A glutamate on one of the target's helices marked this binding site, offering a charged tip for hydrogen bonds and a short carbon stem for packing. The target was a glyoxalase/fosfomycin resistance/dioxygenase domain-containing protein from Cytophagales, and its partner was a 92-residue minibinder. All structures and outcomes described here were computed, and none was measured in an experiment.

Target sequence: MLNLLVIWSQEITTLVKFYNLLGVQLQQEQHGKGPIHYAAQLSETNVFEIYPATSAEKVTRNIRLGFQVEQLDIVLNTLIEAGFVVHQPAKKSTWGYRAVILDPEGRKIELVEQSMS

Starting binder sequence: GRLSRAEEERRRRLNERLRRIVAEAARKNTNPEEAVRRFVEAEGASLEELESLTRFLIREIVKTMSLKGVPIGVKALQALNRLVAELRRRSQ

Structure prediction before any mutation:
């Protein structure tokens, strides 16, 4: 079972806001003299972290992450208001109600609506 | 439609009450859904008023709210949107 995911970004402040708008509660951390980074506990056993990339070559690319969100349409409206770009609008599919949005560095992020309760 | 002076004042009061509810939840790091639901019920907010509150909260989340508060603001927004959906179903 995946329990840790780390990505590197040169747009870390904007990327943290992007994830907070999805409902992912990223908090600033620093371990000893290491770099300031952001972490979220996605579940009891799953941690998601964003670290600063020191160069463009170190930015995490060629990855596509997917997240379940409640009330997909209102979340998308909020992301659009914040200036983020929708790559594929929300539509029904055999995998659920789903959209694709671009994060601040152009990564495709899949959003699937989670049913309530 | 254009709002009367009284309707504008009520909407400003509703916005301010919602802002305080969300700020309280953010300070306590608690889910604001119950507080939002009780607020809407106590005020007897109409569908139009809920839609206005939704637009107001989106702007607050994007332009004003601190980074730490944003996830709590989103939970409040989702709660409002569920109430909008409930009211639309009852109007059929």
């Amino acid at each position: 079972m995946l329990n840790l995911l780390v990505i590197w970004s040169q747009e870390i402040t904007t990327l943290v806001k992007f994830y907070n708008l999805l409902g992912v509660q990223l908090q600033q951390e620093q371990h000893g003299k290491g770099p300031i980074h952001y972490a979220a506990q996605l579940s009891e056993t799953n941690v998601f972290e964003i670290y600063p990339a020191t160069s463009a070559e170190k930015v995490t690319r060629n990855i596509r992450l997917g997240f379940q969100v409640e009330q997909l349409d209102i979340v998308l409206n909020t992301l659009i208001e914040a200036g983020f770009v929708v790559h594929q609008p929300a539509k029904k599919s055999t995998w659920g109600y789903r959209a694709v949005i671009l994060d601040p560095e152009g990564r495709k992020i899949e959003l699937v609506e989670q049913s309530m309760s | 439609g254009r709002l009367s002076r009284a309707e504008e004042e009520r909407r400003r009061r509703l916005n301010e009450r919602l802002r305080r509810i969300v700020a309280e939840a953010a300070r306590k790091n608690t889910n604001p859904e119950e507080a939002v639901r009780r607020f809407v019920e106590a005020e007897g907010a109409s569908l139009e008023e809920l839609e206005s509150l939704t637009r107001f909260l989106i702007r607050e989340i994007v332009k004003t709210m601190s980074l730490k508060g944003v996830p709590i603001g989103v939970k409040a927004l989702q709660a409002l949107n569920r109430l909008v959906a409930e009211l639309r179903r009852r109007s059929q």

That glutamate, target E81, lay against the binder's third helix, together with target T78 and A82. The binder's fourth helix ran from target V16, K17, N20 and L21 to target E70, Q71 and I74. Each design below added one mutation to the template, meaning the best design up to that point, beginning with the starting binder.

## Design 1: I58Q

According to the structural model, I58Q greatly decreased binding. In the binder's third helix, I58 had packed against target T78 and E81, but with glutamine the binder could not be placed reliably. A polar amide was probably a poor substitute for a branched hydrocarbon against the carbon atoms of those residues.

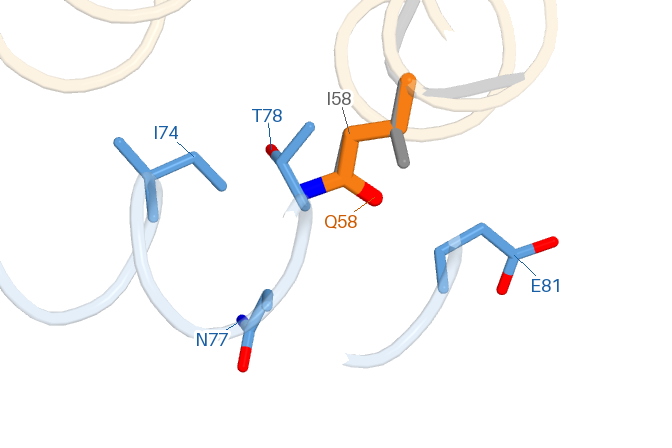
I58Q laid onto the template's pose, with the old side chain in gray, the new one in orange and target I74, N77, T78 and E81 in blue. In every panel, a dashed line is a polar contact in that particular model; some don't hold up in repeat predictions, and the text doesn't count them.

## Design 2: I58D

The model estimated that I58D sharply diminished binding. Isoleucine's packing on target T78 and E81 again gave way to an uncertain complex. Aspartate may have repelled E81, but neutral glutamine had also failed, so lost hydrophobic contact was the simpler explanation for both.

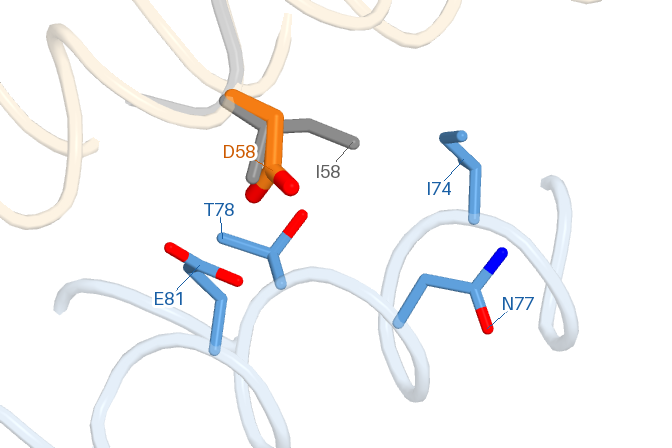
I58D laid onto the template's pose, beside target I74, N77, T78 and E81.

## Design 3: R82F

Modelled with the target, the R82F variant appeared to be a much weaker binder. R82, in the binder's fourth helix, had formed a salt bridge with target E70 and packed against target M116. Phenylalanine can pack but cannot pair with a charge, which may explain why no dependable binding arrangement emerged.

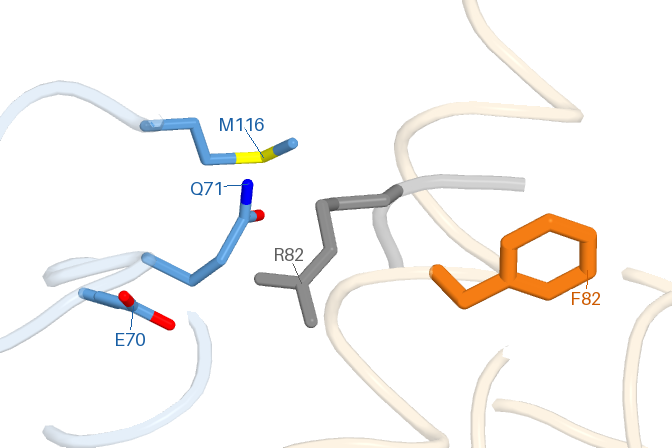
R82F superimposed on the template's pose, with target E70, Q71 and M116.

## Design 4: I61Y

I61Y brought a large loss in predicted affinity. Binder I61, in the third helix, had only grazed target L21 and T78, yet tyrosine left the model unsure where the binder belonged. Light contact does not guarantee spare room, and the large ring may not have fitted.

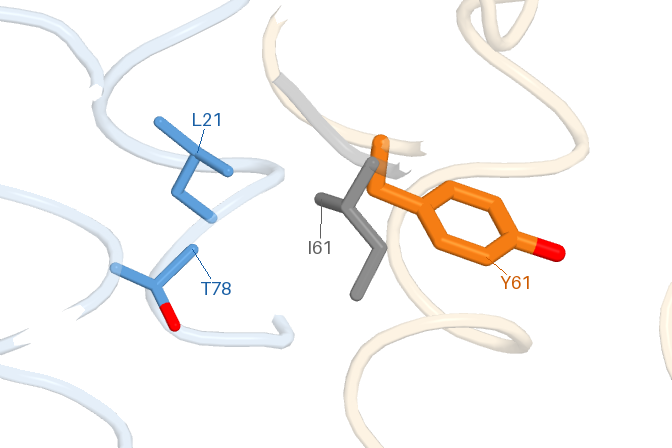
I61Y laid onto the template's pose, near target L21 and T78.

## Design 5: L77K

The binder with L77K was predicted to fall far short of the template. Its fourth-helix leucine had rested on target I74, whereas the lysine variant found no convincing position. Placing a charge against a hydrophobic side chain probably cost hydration without supplying a compensating partner.

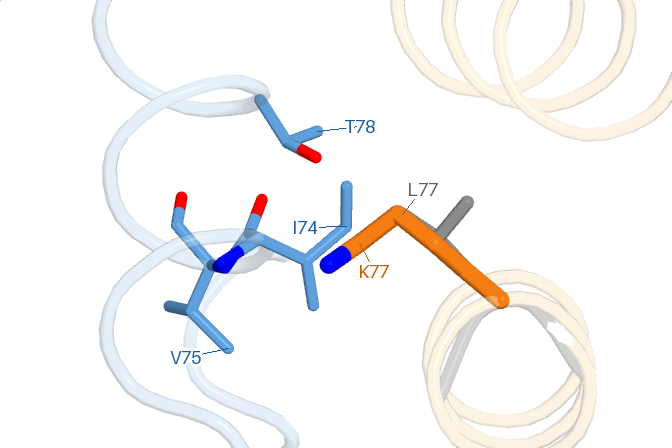
L77K superimposed on the template's pose, with target I74, V75 and T78.

## Design 6: R59Q

R59Q was computed to stabilize the complex, and this design became the template. Arginine in the binder's third helix had only brushed target E81, while glutamine packed against it and formed a hydrogen bond. Opposite charges help most when geometry lets them meet, and the shorter amide seemingly suited this distance better.

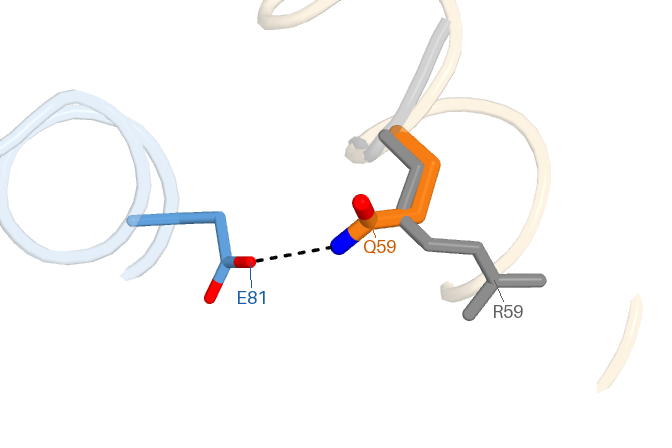
R59Q beside target E81.

## Design 7: N81S

In the structural model, N81S decreased binding relative to the R59Q template. Binder N81, in the fourth helix, had hydrogen-bonded to target Q71 and packed against both Q71 and I74. Serine, perhaps too short, kept only the Q71 packing. Elsewhere, binder T54 lost contact with target I74, and binder Q78 with target E70 and Q71.

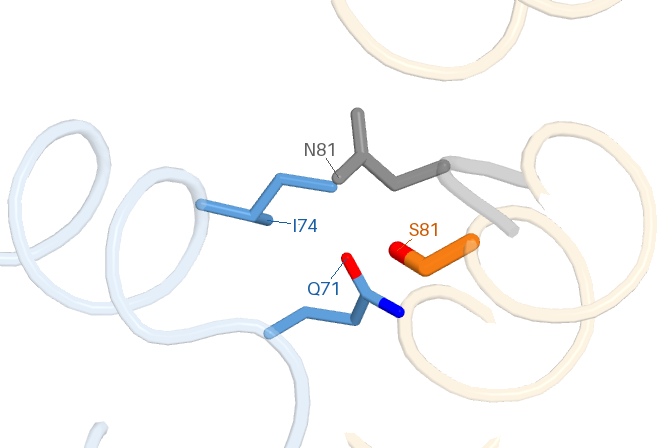
N81S with target Q71 and I74.

## Design 8: R82L

By the model's estimate, R82L severely diminished binding. In this template, binder R82 formed a salt bridge with target E70 and leaned on target Q71. Leucine, like phenylalanine before it, yielded no trustworthy complex. The similar results from two differently shaped hydrophobic residues suggested that the charge pair was what they lacked.

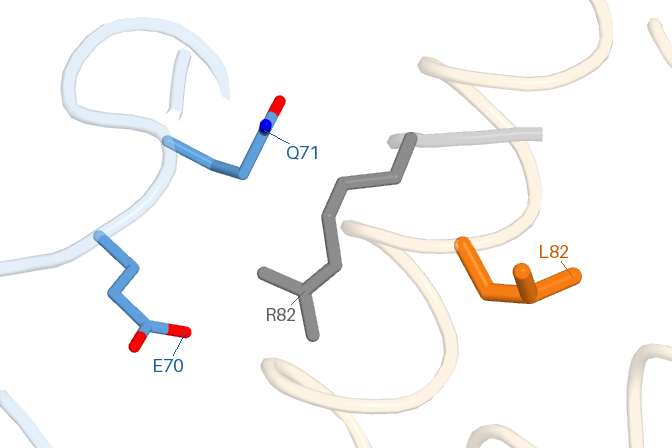
R82L laid onto the template's pose, beside target E70 and Q71.

## Design 9: N81Y

The modelled N81Y variant seemed a far weaker binder. Tyrosine preserved asparagine's packing on target Q71 and I74 but not its hydrogen bond to Q71. Hydrogen bonds from binder N29 to target Q25 and from binder Q78 to the target E70 backbone also vanished, as did binder T54's packing on I74. Both a smaller and a larger residue had now lost the Q71 bond, suggesting that asparagine's reach mattered.

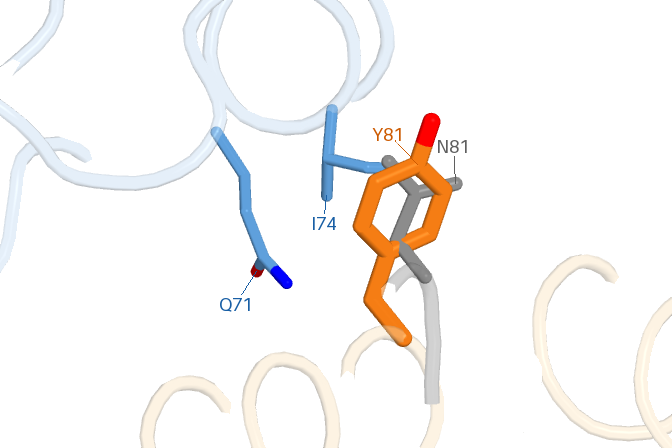
N81Y with target Q71 and I74.

## Design 10: P71H

P71H led to a loss of predicted affinity. Proline in the binder's fourth helix had packed on target N20 and Q25; histidine kept the Q25 packing and added a hydrogen bond there, but left N20. Binder Q78 gained a backbone hydrogen bond to target Q71, while binder N29, T54 and L67 lost contacts with target Q25, I74 and K17, respectively. The new bonds apparently did not repay those losses.

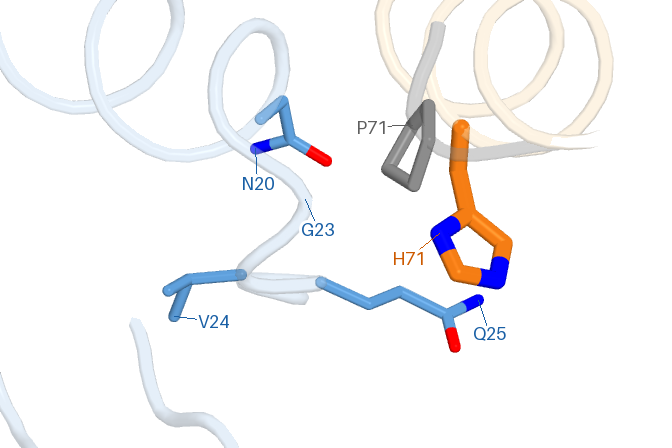
P71H with target N20, G23, V24 and Q25.

## Design 11: Q78H

The binder with Q78H was predicted to outbind the template, so R59Q/Q78H was carried forward. Glutamine in the binder's fourth helix had hydrogen-bonded to the target E70 backbone and packed on target Q71, whereas histidine made no lasting contact. Binder N29 and L67 also lost their hydrogen bonds to target Q25 and N20, respectively, and binder T54 left target I74. These contact changes did not explain the gain.

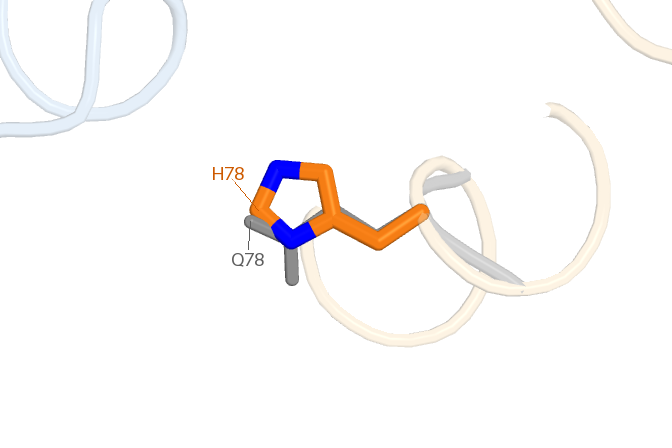
Q78H, with the previous binder laid onto the new pose and no target residue close enough to draw.

## Design 12: L67Q

According to the model, L67Q reduced binding compared with the R59Q/Q78H template. Leucine in the binder's fourth helix had nestled among target T13, V16, K17 and Y38, while glutamine merely skimmed target V16 and N20. That patch offered methyl groups, a lysine's carbon chain and an aromatic ring, which likely favored a nonpolar partner.

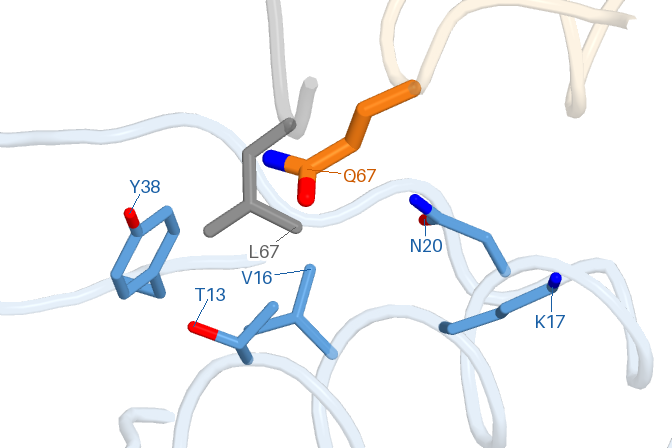
L67Q among target T13, V16, K17, N20 and Y38.

## Design 13: L77F

The model estimated that L77F weakened binding. In this template, binder L77 made only glancing contact with target L21 and T78, and phenylalanine packed against T78. The added contact did not account for the decline, although the rigid ring may have been awkward to accommodate.

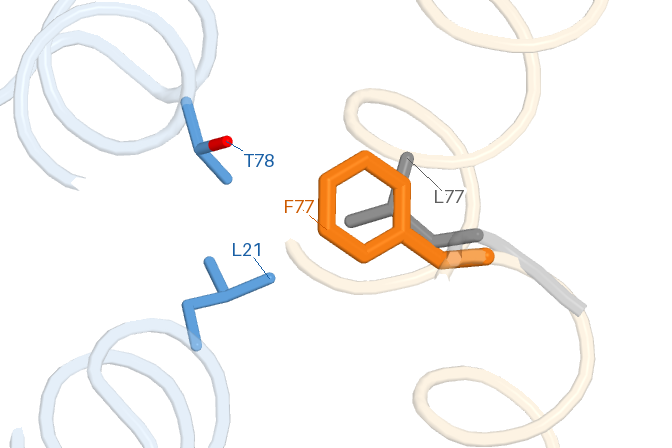
L77F with target L21 and T78.

## Design 14: R55Y

In the modelled complex, R55Y appeared to make a weaker binder. R55, in the binder's third helix, had lain against target E81, but tyrosine held no consistent contact with the target. The mutation removed both that packing and a positive charge near the glutamate, and either could have mattered.

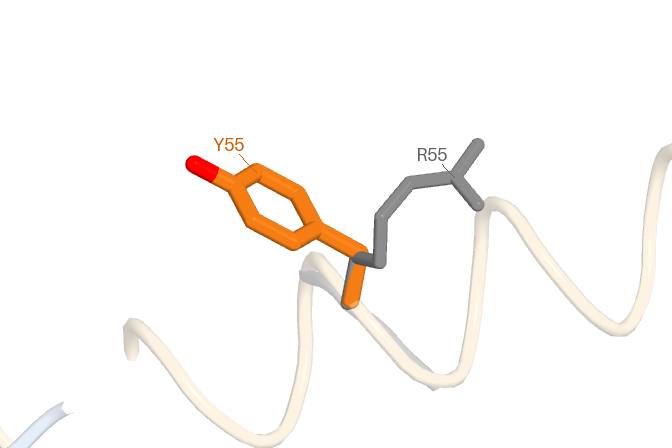
R55Y, with the template laid onto the new pose and no target residue near enough to draw.

## Design 15: L77E

L77E produced a steep drop in predicted affinity. Binder L77 had lightly touched target L21 and T78, and with glutamate the model could not settle on a complex. Both charges had now fared very poorly here, though in different templates, suggesting that the position needed a nonpolar residue, possibly to support the binder's own helices as well.

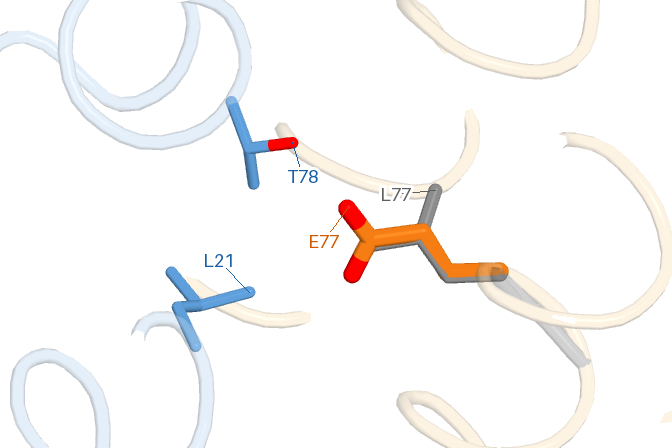
L77E superimposed on the template's pose, near target L21 and T78.

## Design 16: V62E

The binder with V62E was predicted to underperform the template by a wide margin. Its third-helix valine had packed on target A82 and made a backbone hydrogen bond to target K17; the variant had no reliable placement. Glutamate has the same backbone groups, so the likelier problem was a longer, charged side chain against alanine and near target E81.

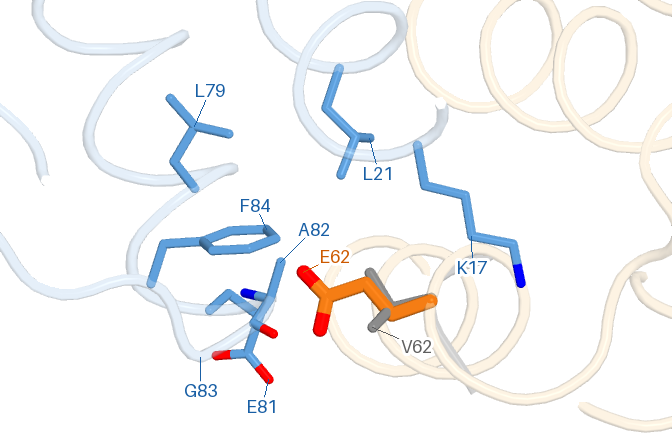
V62E laid onto the template's pose, with target residues including K17, L21, E81 and A82.

## Design 17: R55L

R55L was computed to destabilize the complex. Leucine packed on target E81 as arginine had, but binder Q59 lost its hydrogen bond to that glutamate, and binder P71 lost its packing on target Q25. Preserving the local contact was apparently not enough to preserve the others.

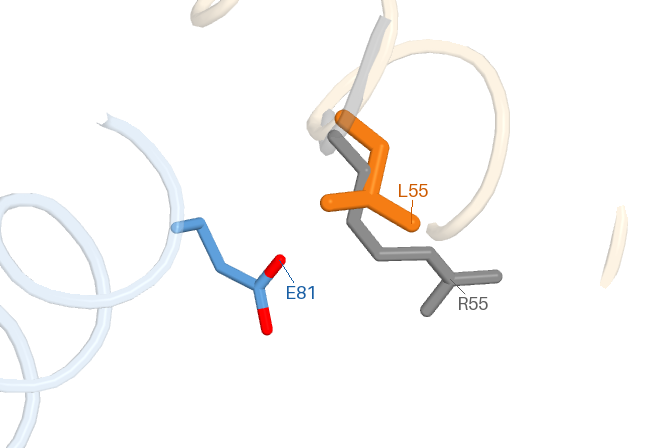
R55L beside target E81.

## Design 18: R55F

The structural model indicated that R55F decreased binding, although phenylalanine retained arginine's packing on target E81. All three uncharged replacements had done worse, whether or not they touched the glutamate. This pointed to an electrostatic contribution from binder R55, even without a modelled salt bridge.

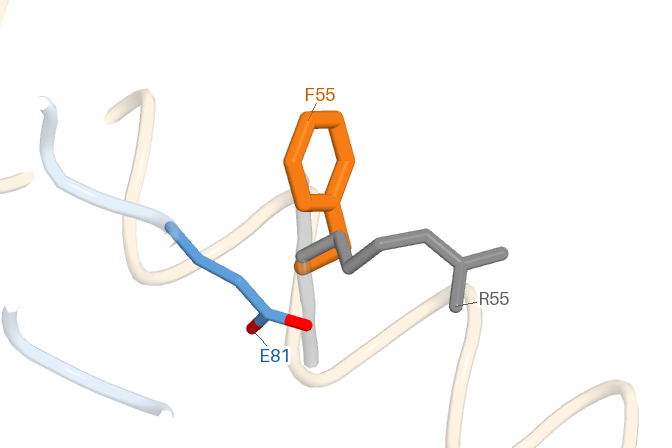
R55F beside target E81.

## Design 19: M65Y

By the model's estimate, M65Y diminished binding. M65, in the loop between the binder's third and fourth helices, had made a backbone hydrogen bond to target K17. Tyrosine had no persistent target contact, though binder H78 gained packing on target E70. The ring may have shifted the loop, which is one way a side chain can disturb a backbone interaction.

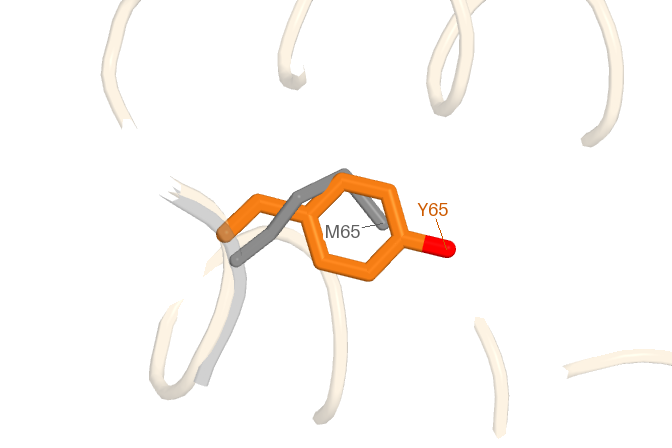
M65Y, with the template laid onto the new pose and no target residue within drawing range.

## What the predictions favored

The best design overall was R59Q/Q78H, which had a confidently modelled interface and was predicted to bind far better than the starting binder.

Final binder sequence: GRLSRAEEERRRRLNERLRRIVAEAARKNTNPEEAVRRFVEAEGASLEELESLTRFLIQEIVKTMSLKGVPIGVKALHALNRLVAELRRRSQ

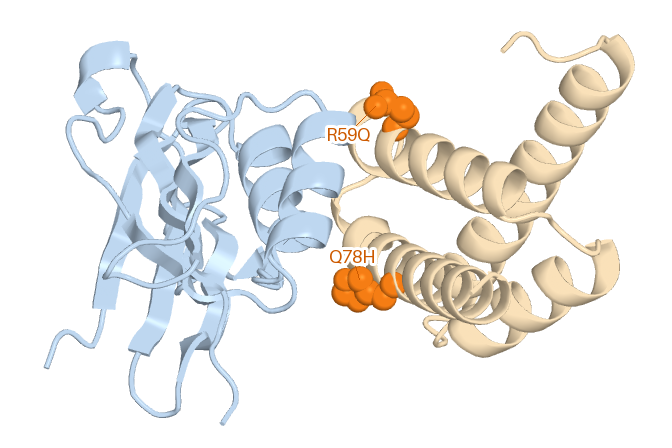
The whole final complex, with the target in pale blue, the binder in pale orange and the R59Q/Q78H side chains as orange spheres.

Around target E81, the predictions favored a mix of chemistries from the binder's third helix: a positive R55, an amide at Q59 that hydrogen-bonded to the glutamate's side chain and backbone, and a hydrophobic I58 against target T78, E81 and A82. Beside them, aliphatic binder I61 and V62 packed on target L21 and A82, respectively, and joined binder M65 in making backbone hydrogen bonds to target K17.

The fourth helix contributed nonpolar contacts, with binder L67 against target T13, V16, K17 and Y38, binder V70 and V74 around target N20, and binder P71 on target Q25. Histidine was preferred to glutamine at binder position 78 for no evident reason. Binder N81 and R82 were favored as polar partners for target Q71 and E70 in earlier templates, though neither was among the final contacts.

The predictions argued against polar or charged replacements at binder positions 58, 62, 67 and 77, against the aromatic rings tried at 61, 65, 71, 77 and 81, and against trading the arginines at 55 and 82 for hydrophobic residues. Overall, they favored moderately sized nonpolar side chains for packing, with an amide and a positive charge within reach of target E81.